# Design review of a minibinder against a KAP NTPase domain-containing protein

## Helix 2, helix 3 and the surface they cover

The starting design is an 84-residue minibinder that rests its second and third helices on a KAP NTPase domain-containing protein from a marine sediment metagenome. All structures, and all judgments of whether a swap helps, harms or preserves binding, are computed rather than measured.

Target sequence, possibly a single domain of the protein: MENKINVIPLNNIDKSILEFLQNRLRNIFKKETCILDKINVPGNSFDQSRNQHNANKILNYLIENLPSKNIQDISLAILDLDIFVPSLNFVFGLAVNFPRICLISTARLDPLFYTNFNYSLKSKSLTPGLIKKAIIFV

Starting design: MKKNYPTKEEIKKDLDEEFKELKKEVKELKKAGKNEEIKELIKAFIEDLLVDIILFIMQYQDDQERQQFFWEEIRKNMKEVLNI

Predicted starting complex, target first:
Amino acid sequence: MENKINVIPLNNIDKSILEFLQNRLRNIFKKETCILDKINVPGNSFDQSRNQHNANKILNYLIENLPSKNIQDISLAILDLDIFVPSLNFVFGLAVNFPRICLISTARLDPLFYTNFNYSLKSKSLTPGLIKKAIIFV
Amino acid sequence: MKKNYPTKEEIKKDLDEEFKELKKEVKELKKAGKNEEIKELIKAFIEDLLVDIILFIMQYQDDQERQQFFWEEIRKNMKEVLNI
């Protein structure tokens, strides 16, 4: 039984980023890759003192509310808000093996996070060395 | 268990090389006053970096130390780019 990759936007993820990821992940993994409907970030994940969302609480919510009917599917949840785990100041992401879920935050990759840019940006084609290394890992 | 993945030293080397090229291009575009091209270049670089982060997390989900190292190297290099 074949599995697929389900890209799940949490909060406000730019459609162009989702389409970019769909195309790249499909080509890298040679798997059907689908963009699913947005899931709201669970309100109880927000930690006001840190101004960040607890990644463990978001993962637990996703485990209980996963839209995919096939347990073999890979879920990639993309969030534009900053996340942490209690022992660290932040994390890029967090994952669980069953069901297979990867939670990734783009917050610290957004140029606005660093420079207060208020721009819409257009995509360009790239061939960075990091992509070659990542392909070897998989 | 097979370990065909990069060490922290290899991660740093690869990131430094990729950011070196980005910094060079940003400097040239800034001299030419091409600010919109700088933004597009950075966006495209970040999109490819996001793919690498996703692949890294999918492979190293239990290795929070290596994840933090990866982030700190990205953070340091990105601050340099943005201060050009």
């Amino acid at each position: 039984m074949e599995n697929k990759i389900n890209v799940i936007p949490l909060n406000n993820i730019d459609k162009s980023i989702l389409e970019f990821l769909q195309n790249r992940l499909r080509n890298i993994f040679k798997k059907e890759t689908c963009i699913l409907d947005k899931i709201n970030v669970p309100g109880n994940s927000f930690d006001q003192s840190r101004n960040q969302h607890n990644a463990n609480k978001i993962l637990n919510y996703l485990i209980e509310n996963l839209p995919s009917k096939n347990i073999q599917d890979i879920s990639l949840a993309i969030l534009d808000l900053d996340i942490f785990v209690p022992s660290l100041n932040f994390v890029f992401g967090l994952a669980v093996n069953f069901p297979r879920i990867c939670l990734i935050s783009t917050a610290r990759l957004d140029p606005l996070f660093y420079t207060n840019f208020n721009y819409s940006l257009k995509s360009k084609s790239l061939t960075p060395g990091l992509i070659k290394k990542a392909i070897i890992f998989v | 268990m097979k370990k065909n993945y990069p060490t922290k030293e290899e991660i740093k080397k690869d990131l430094d090389e990729e950011f070196k090229e980005l910094k060079k291009e940003v400097k040239e575009l800034k001299k030419a006053g091409k600010n919109e091209e700088i933004k597009e270049l950075i966006k495209a670089f970040i999109e490819d970096l996001l793919v690498d982060i996703i692949l890294f997390i999918m492979q190293y989900q239990d290795d929070q130390e290596r994840q933090q190292f990866f982030w700190e190297e990205i953070r340091k290099n990105m601050k340099e780019v943005l201060n050009i």

Helix 2 supplies most of the contact. Binder L50, V51 and L55 lie against a helical stretch of the target that includes F20, L21, R24 and F29, while I46, L49 and I53 meet target L109. Binder I54, I57 and M58 reach the target's strands around L76, G93, C102 and I104. In the following loop, binder Q61 hydrogen-bonds to target N97. Helix 3 sets W71 and I74 against target F92, and M78 and L82 against target Y114.

Each trial is made from, and compared with, the working design, meaning the best design so far.

## The strand face and the start of helix 3

Trial 1, I57R+Q59F+Q67N, ranks far lower than the starting design. Binder I57 sits on target G93 and I104, whereas Q59 and Q67 only graze the target. The variant cannot be placed reliably, so its contacts are unknown. A long, charged arginine on a nonpolar strand surface is a plausible cause, though the swaps are not tested separately.

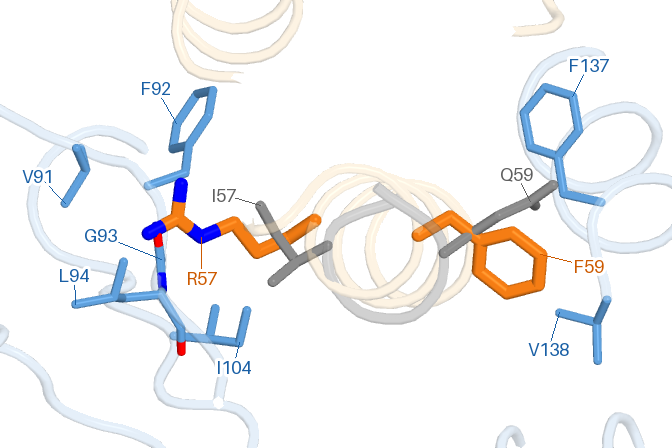
I57R and Q59F, with the variant laid onto the earlier pose, showing old side chains in gray, new ones in orange and target residues, including G93, I104 and F137, in blue. Dashes in these pictures mark polar contacts in a single prediction; the discussion ignores those that don't recur across predictions.

In trial 2, I53Y+Y60S+Q67S is predicted to bind more weakly. Of the replaced residues, only I53 is well engaged, lying against target F92 and L109. Again there is no dependable pose. Tyrosine's larger ring and polar tip may fit poorly against those nonpolar residues, but either serine could contribute.

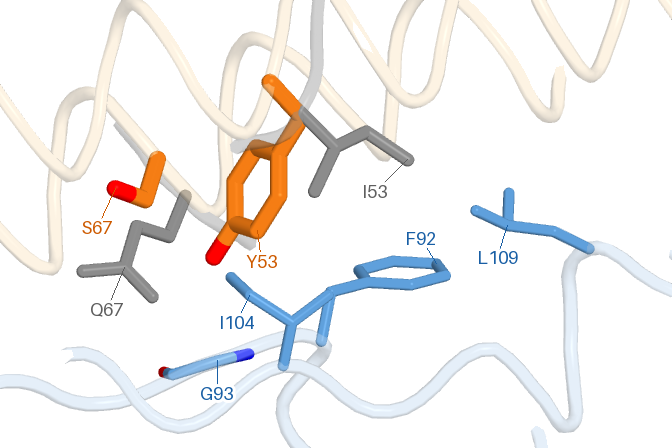
I53Y and Q67S with target F92, G93, I104 and L109.

Trial 3 makes Q64V and leaves the ranking about the same. The glutamine, early in helix 3, brushes target V85, S87 and L88, while the shorter valine finds no lasting partner. The binder shifts and its Q61 gains packing against target N97. The light contacts of Q64 appear dispensable in this pose, and the swap is not kept.

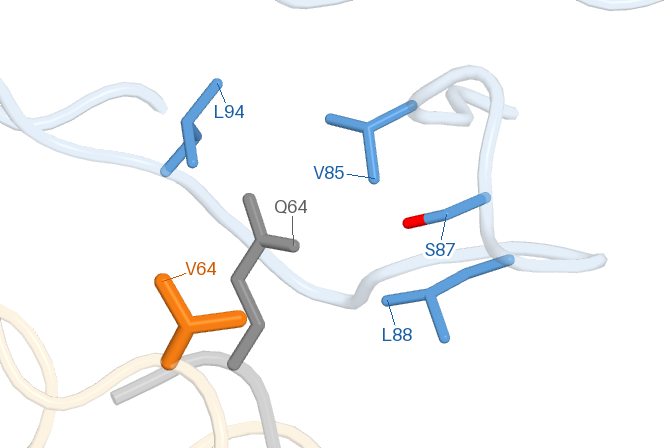
Q64V with target V85, S87, L88 and L94.

## Along helix 2

With N4D+E47L, trial 4 also ranks about level. Binder L47 keeps the contact with target F20 and adds I17, a natural pairing for leucine, and D4, in the binder's opening loop, newly touches target F137. However, the pose moves, and binder I46, Q68 and I74 lose target P111, L88 and F92, respectively. Gains and losses may cancel.

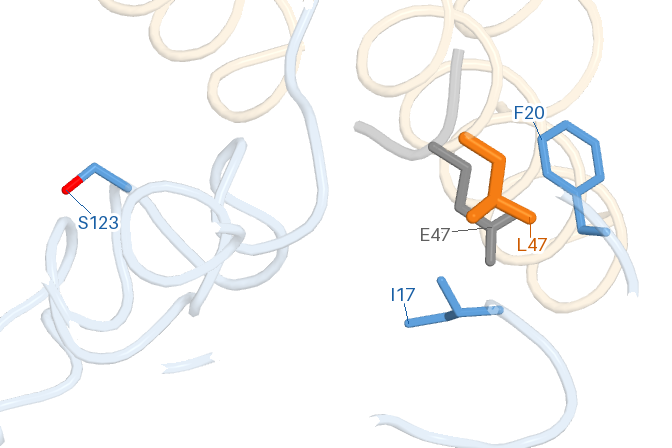
E47L with target I17, F20 and S123.

Predicted binding is essentially unchanged by F45Q in trial 5. Neither side chain at this helix 2 position holds a contact with the target, which probably explains why a polar amide can replace an aromatic ring. The pose shifts and binder L82 leaves target Y114, at no evident cost.

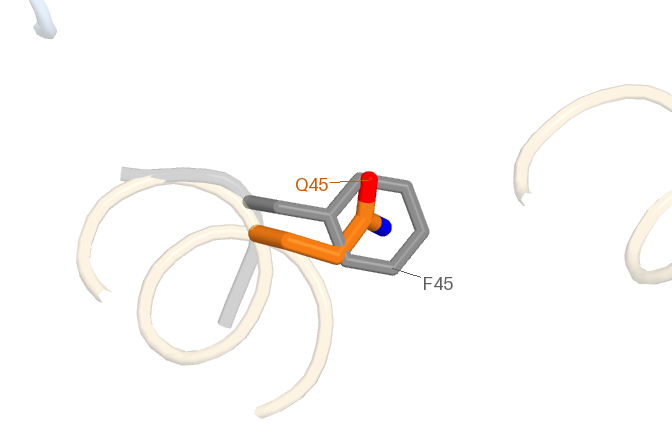
F45Q, with the old binder laid onto the new pose and no target residue near enough to draw.

Trial 6, L55F, ranks lower. The leucine rests on target I28 and F29, and phenylalanine keeps both while adding target A134. The contacts alone do not explain the drop, although the shifted pose suggests that the bulkier ring may disturb how helix 2 is seated.

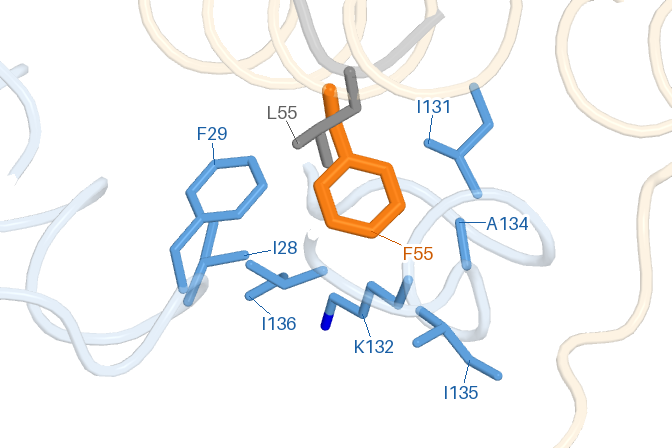
L55F among target residues including I28, F29 and A134.

Trial 7 combines N4K+A44V+Q61S and ranks about the same as the working design. Binder position 4 stays off the target, and position 44 trades target L126 for S123. Binder S61 still touches target A95 but lacks the glutamine's hydrogen bond to target N97. That bond seems inessential, unless another swap makes up for it.

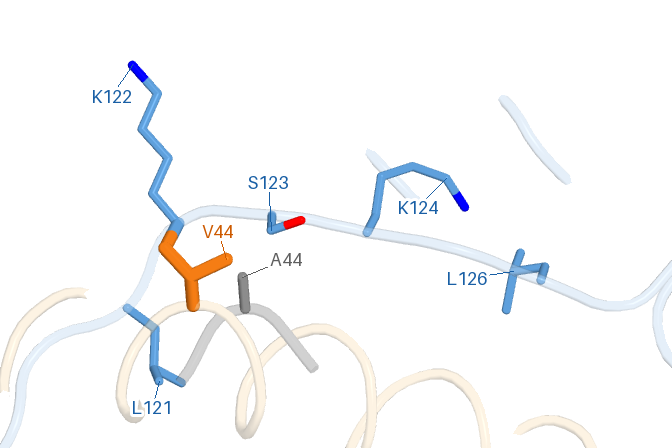
A44V with target L121, K122, S123, K124 and L126.

M58Y, in trial 8, is predicted to bind more weakly. Near the end of helix 2, the methionine nestles against target F29, I74 and C102 and makes a backbone hydrogen bond to target R100. Tyrosine gives all this up and merely skims R100. Its rigid ring probably cannot settle where the flexible methionine does, and it offers little in exchange.

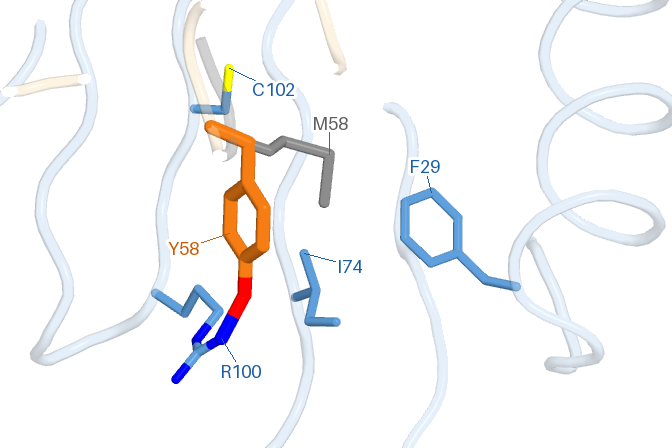
M58Y with target F29, I74, R100 and C102.

Trial 9, E47K+M58E+E72M, shows no clear change in rank. Binder E58 also loses the methionine's packing, but it forms a salt bridge with target R100. On helix 3, M72 settles onto target F90, which the glutamate hardly reaches, and either gain might offset the loss. Binder K47 still lies on target F20, suggesting that this contact depends on the side chain's carbon atoms more than its charge.

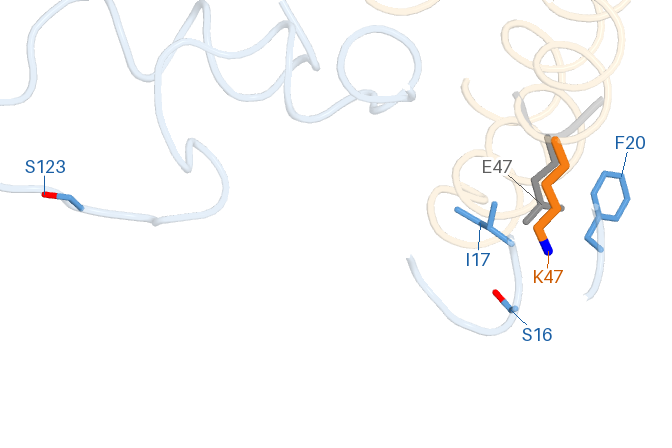
E47K with target S16, I17, F20 and S123.

The ranking again holds roughly steady for D14E+I46N in trial 10. Binder E14, on helix 1, just reaches target G129. Position 46 leaves target L109 and P111 for F113, and binder I53 also loses target L109. The contacts do not show why shedding this nonpolar packing costs so little. No swap has been kept, so the starting design is still the working design.

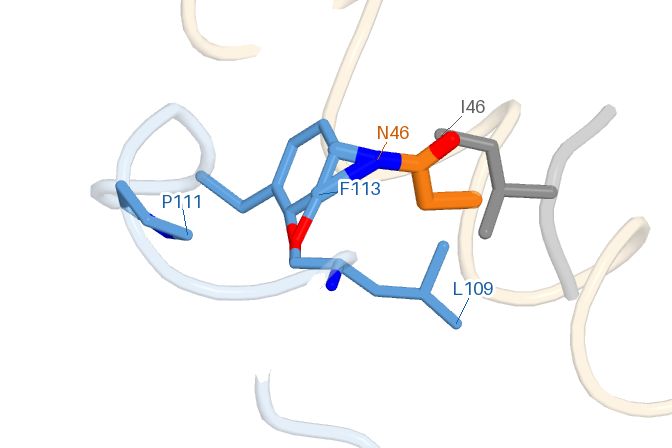
I46N with target L109, P111 and F113.

## The connecting loop and its flanking helices

Trial 11, D63E, ranks higher and becomes the working design. Neither acidic side chain, in the loop between helices 2 and 3, keeps contact with the target. As the pose shifts, binder Q64 gains target L94 and binder F70 gains target L130, while binder I74 leaves target F92. The benefit appears indirect, perhaps because an extra methylene changes how the loop positions helix 3.

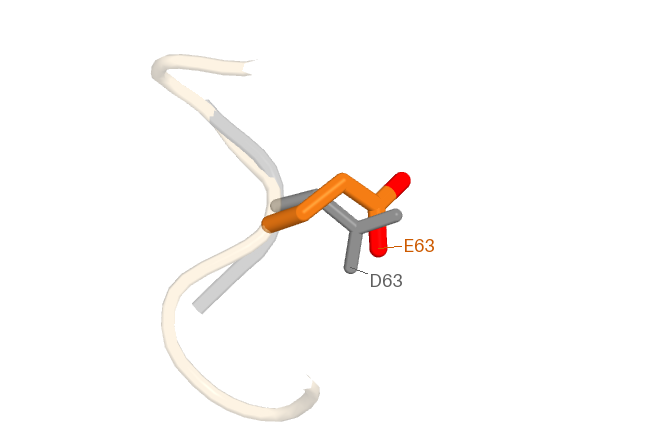
D63E, with no target residue close enough to be shown.

In trial 12, L49V+M58Y+I74E is predicted to bind far more weakly. In the working design, M58 touches target C102, while L49 and I74 have no persistent target contact. The variant yields no trustworthy pose. M58Y is a suspect because it ranks lower alone, and I74E may add to the damage by placing a charge at a position that can face target F92. None of these swaps is kept.

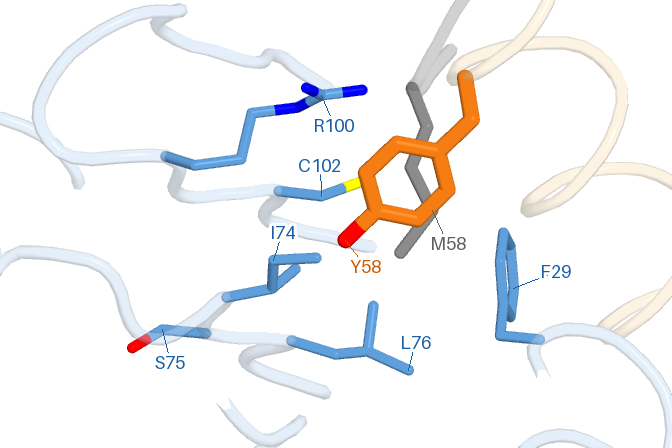
M58Y with target residues including F29, I74, R100 and C102.

Trial 13 introduces F70H, which ranks about level. The phenylalanine on helix 3 touches target L130, and the more polar histidine has no regular partner. In the shifted pose, binder K43 and I46 gain target I131 and binder L49 regains target L109, while binder Q61 and Q64 lose packing on target V96 and L94. Contact seems to be redistributed without net benefit, and F70 stays.

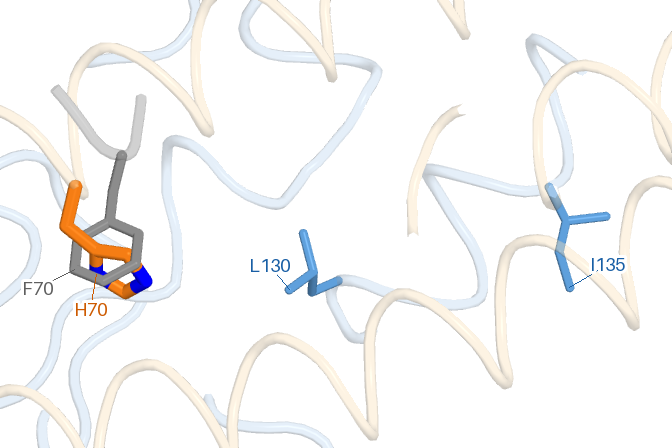
F70H with target L130 and I135.

## The target's strands and the F90 loop

I57V+W71N, in trial 14, is predicted to bind more tightly, and both swaps are carried forward. Binder V57 keeps target G93, L94 and C102 and exchanges F92 for I104. Binder N71 touches target F90 and F92, as the much larger tryptophan does. Elsewhere, binder L49 and I74 return to target L109 and F92, Q64 trades packing on target L94 for a hydrogen bond to S87, and F70 leaves target L130. Smaller side chains may let both helices seat better, but neither swap can be credited alone.

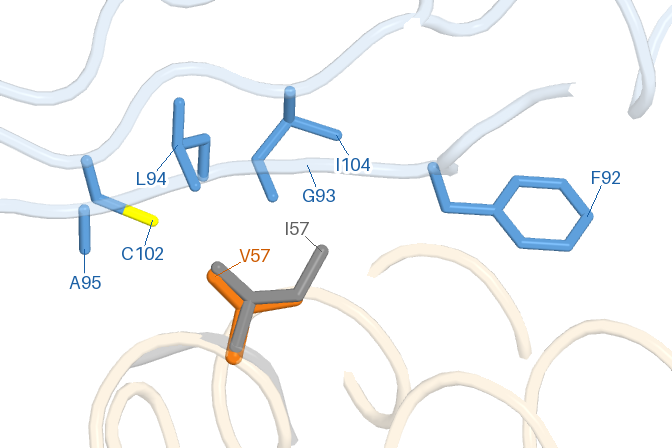
I57V with target F92, G93, L94, A95, C102 and I104.

Trial 15, Q61S+R66K+Q68A, ranks higher and replaces the working design. Binder Q61 touches target A95 and V96 and hydrogen-bonds to N97 and the V96 backbone. Serine instead lies on target L94 and A95 and bonds to the A95 backbone. Binder position 66 stays clear of the target, A68 only brushes target L88 where the glutamine rests against it, and N71 gains a hydrogen bond to the backbone of target F90. Short polar side chains seem to suit these accessible backbone groups. Since Q61S is also part of the level result in trial 7, any benefit from it may depend on the surrounding sequence.

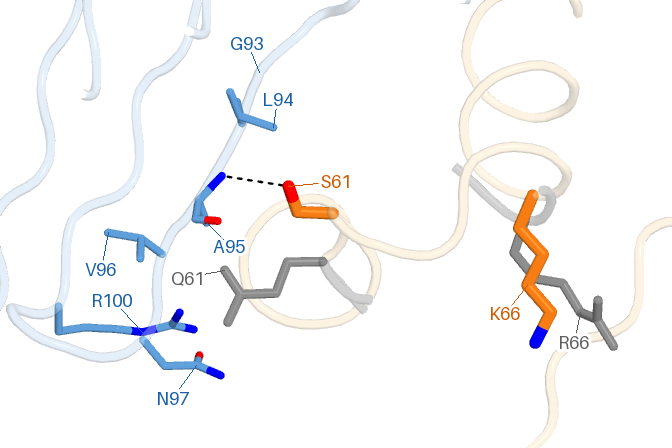
Q61S and R66K with target residues including L94, A95, V96 and N97.

Trial 16 makes N4A+F70H and ranks lower, so neither swap is kept. Binder position 4 is unengaged before and after. H70, unlike the phenylalanine, reaches target L88 and F90 and bonds to the F90 backbone, and binder Y5, I53 and L55 gain target F29, I104 and I28. But the shift takes binder V57 off target G93 and L94 and breaks the bond from binder S61 to target A95. Those strand contacts may matter more than the new ones. F70H alone is neutral in trial 13, so the drop could reflect the changed background or N4A.

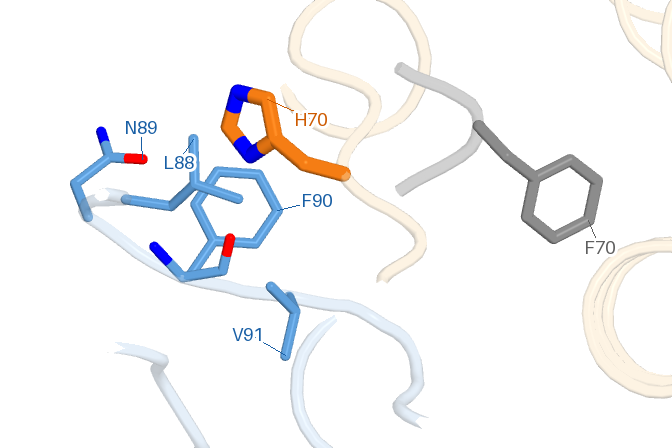
F70H with target L88, N89, F90 and V91, the old binder laid onto the new pose.

## The whole interface

The best design is the one from trial 15, carrying I57V+Q61S+D63E+R66K+Q68A+W71N. It ranks far higher than the start, and its interface is predicted with confidence.

Final design: MKKNYPTKEEIKKDLDEEFKELKKEVKELKKAGKNEEIKELIKAFIEDLLVDIILFVMQYSDEQEKQAFFNEEIRKNMKEVLNI

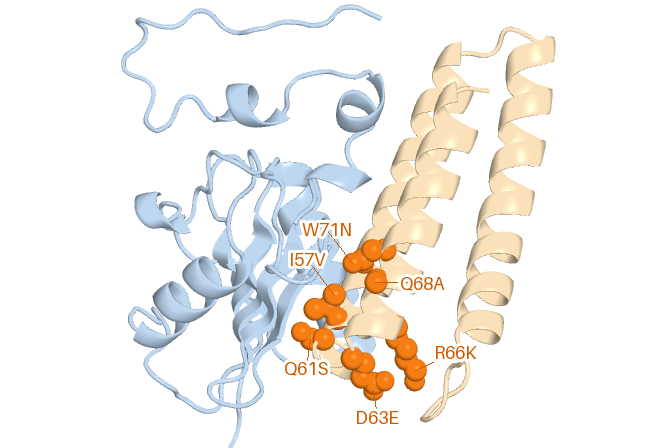
The final complex, with the target in pale blue, the binder in pale orange and side chains that differ from the start as orange spheres.

The predictions favor a largely aliphatic face on helix 2. Binder L50, V51, I53, I54 and L55 cover target F20, L21, F29, L76, F92, I104 and L109, while a compact V57 and a flexible M58 meet the strands around target C102. Positions 50, 51 and 54 are never varied, so their importance is inferred from contacts. At the edge, binder D48 forms a salt bridge with target R24, and positions 44 to 47 tolerate the swaps tried.

Beyond helix 2, the favored design uses polar side chains: S61 and N71 bond to the target backbone at A95 and F90, and Q64 bonds to target S87. Glutamate is preferred to aspartate at binder position 63, despite making no steady contact. Helix 3 then supplies nonpolar I74, M78 and L82 to cover target F92, L109, P111 and Y114.

The predictions argue against aromatic replacements at binder positions 55 and 58. With less certainty, because other swaps accompany them, they also disfavor tyrosine at 53, arginine at 57 and glutamate at 74. They favor keeping the binder seated on the target's G93 to A95 strand over adding contacts that pull it away.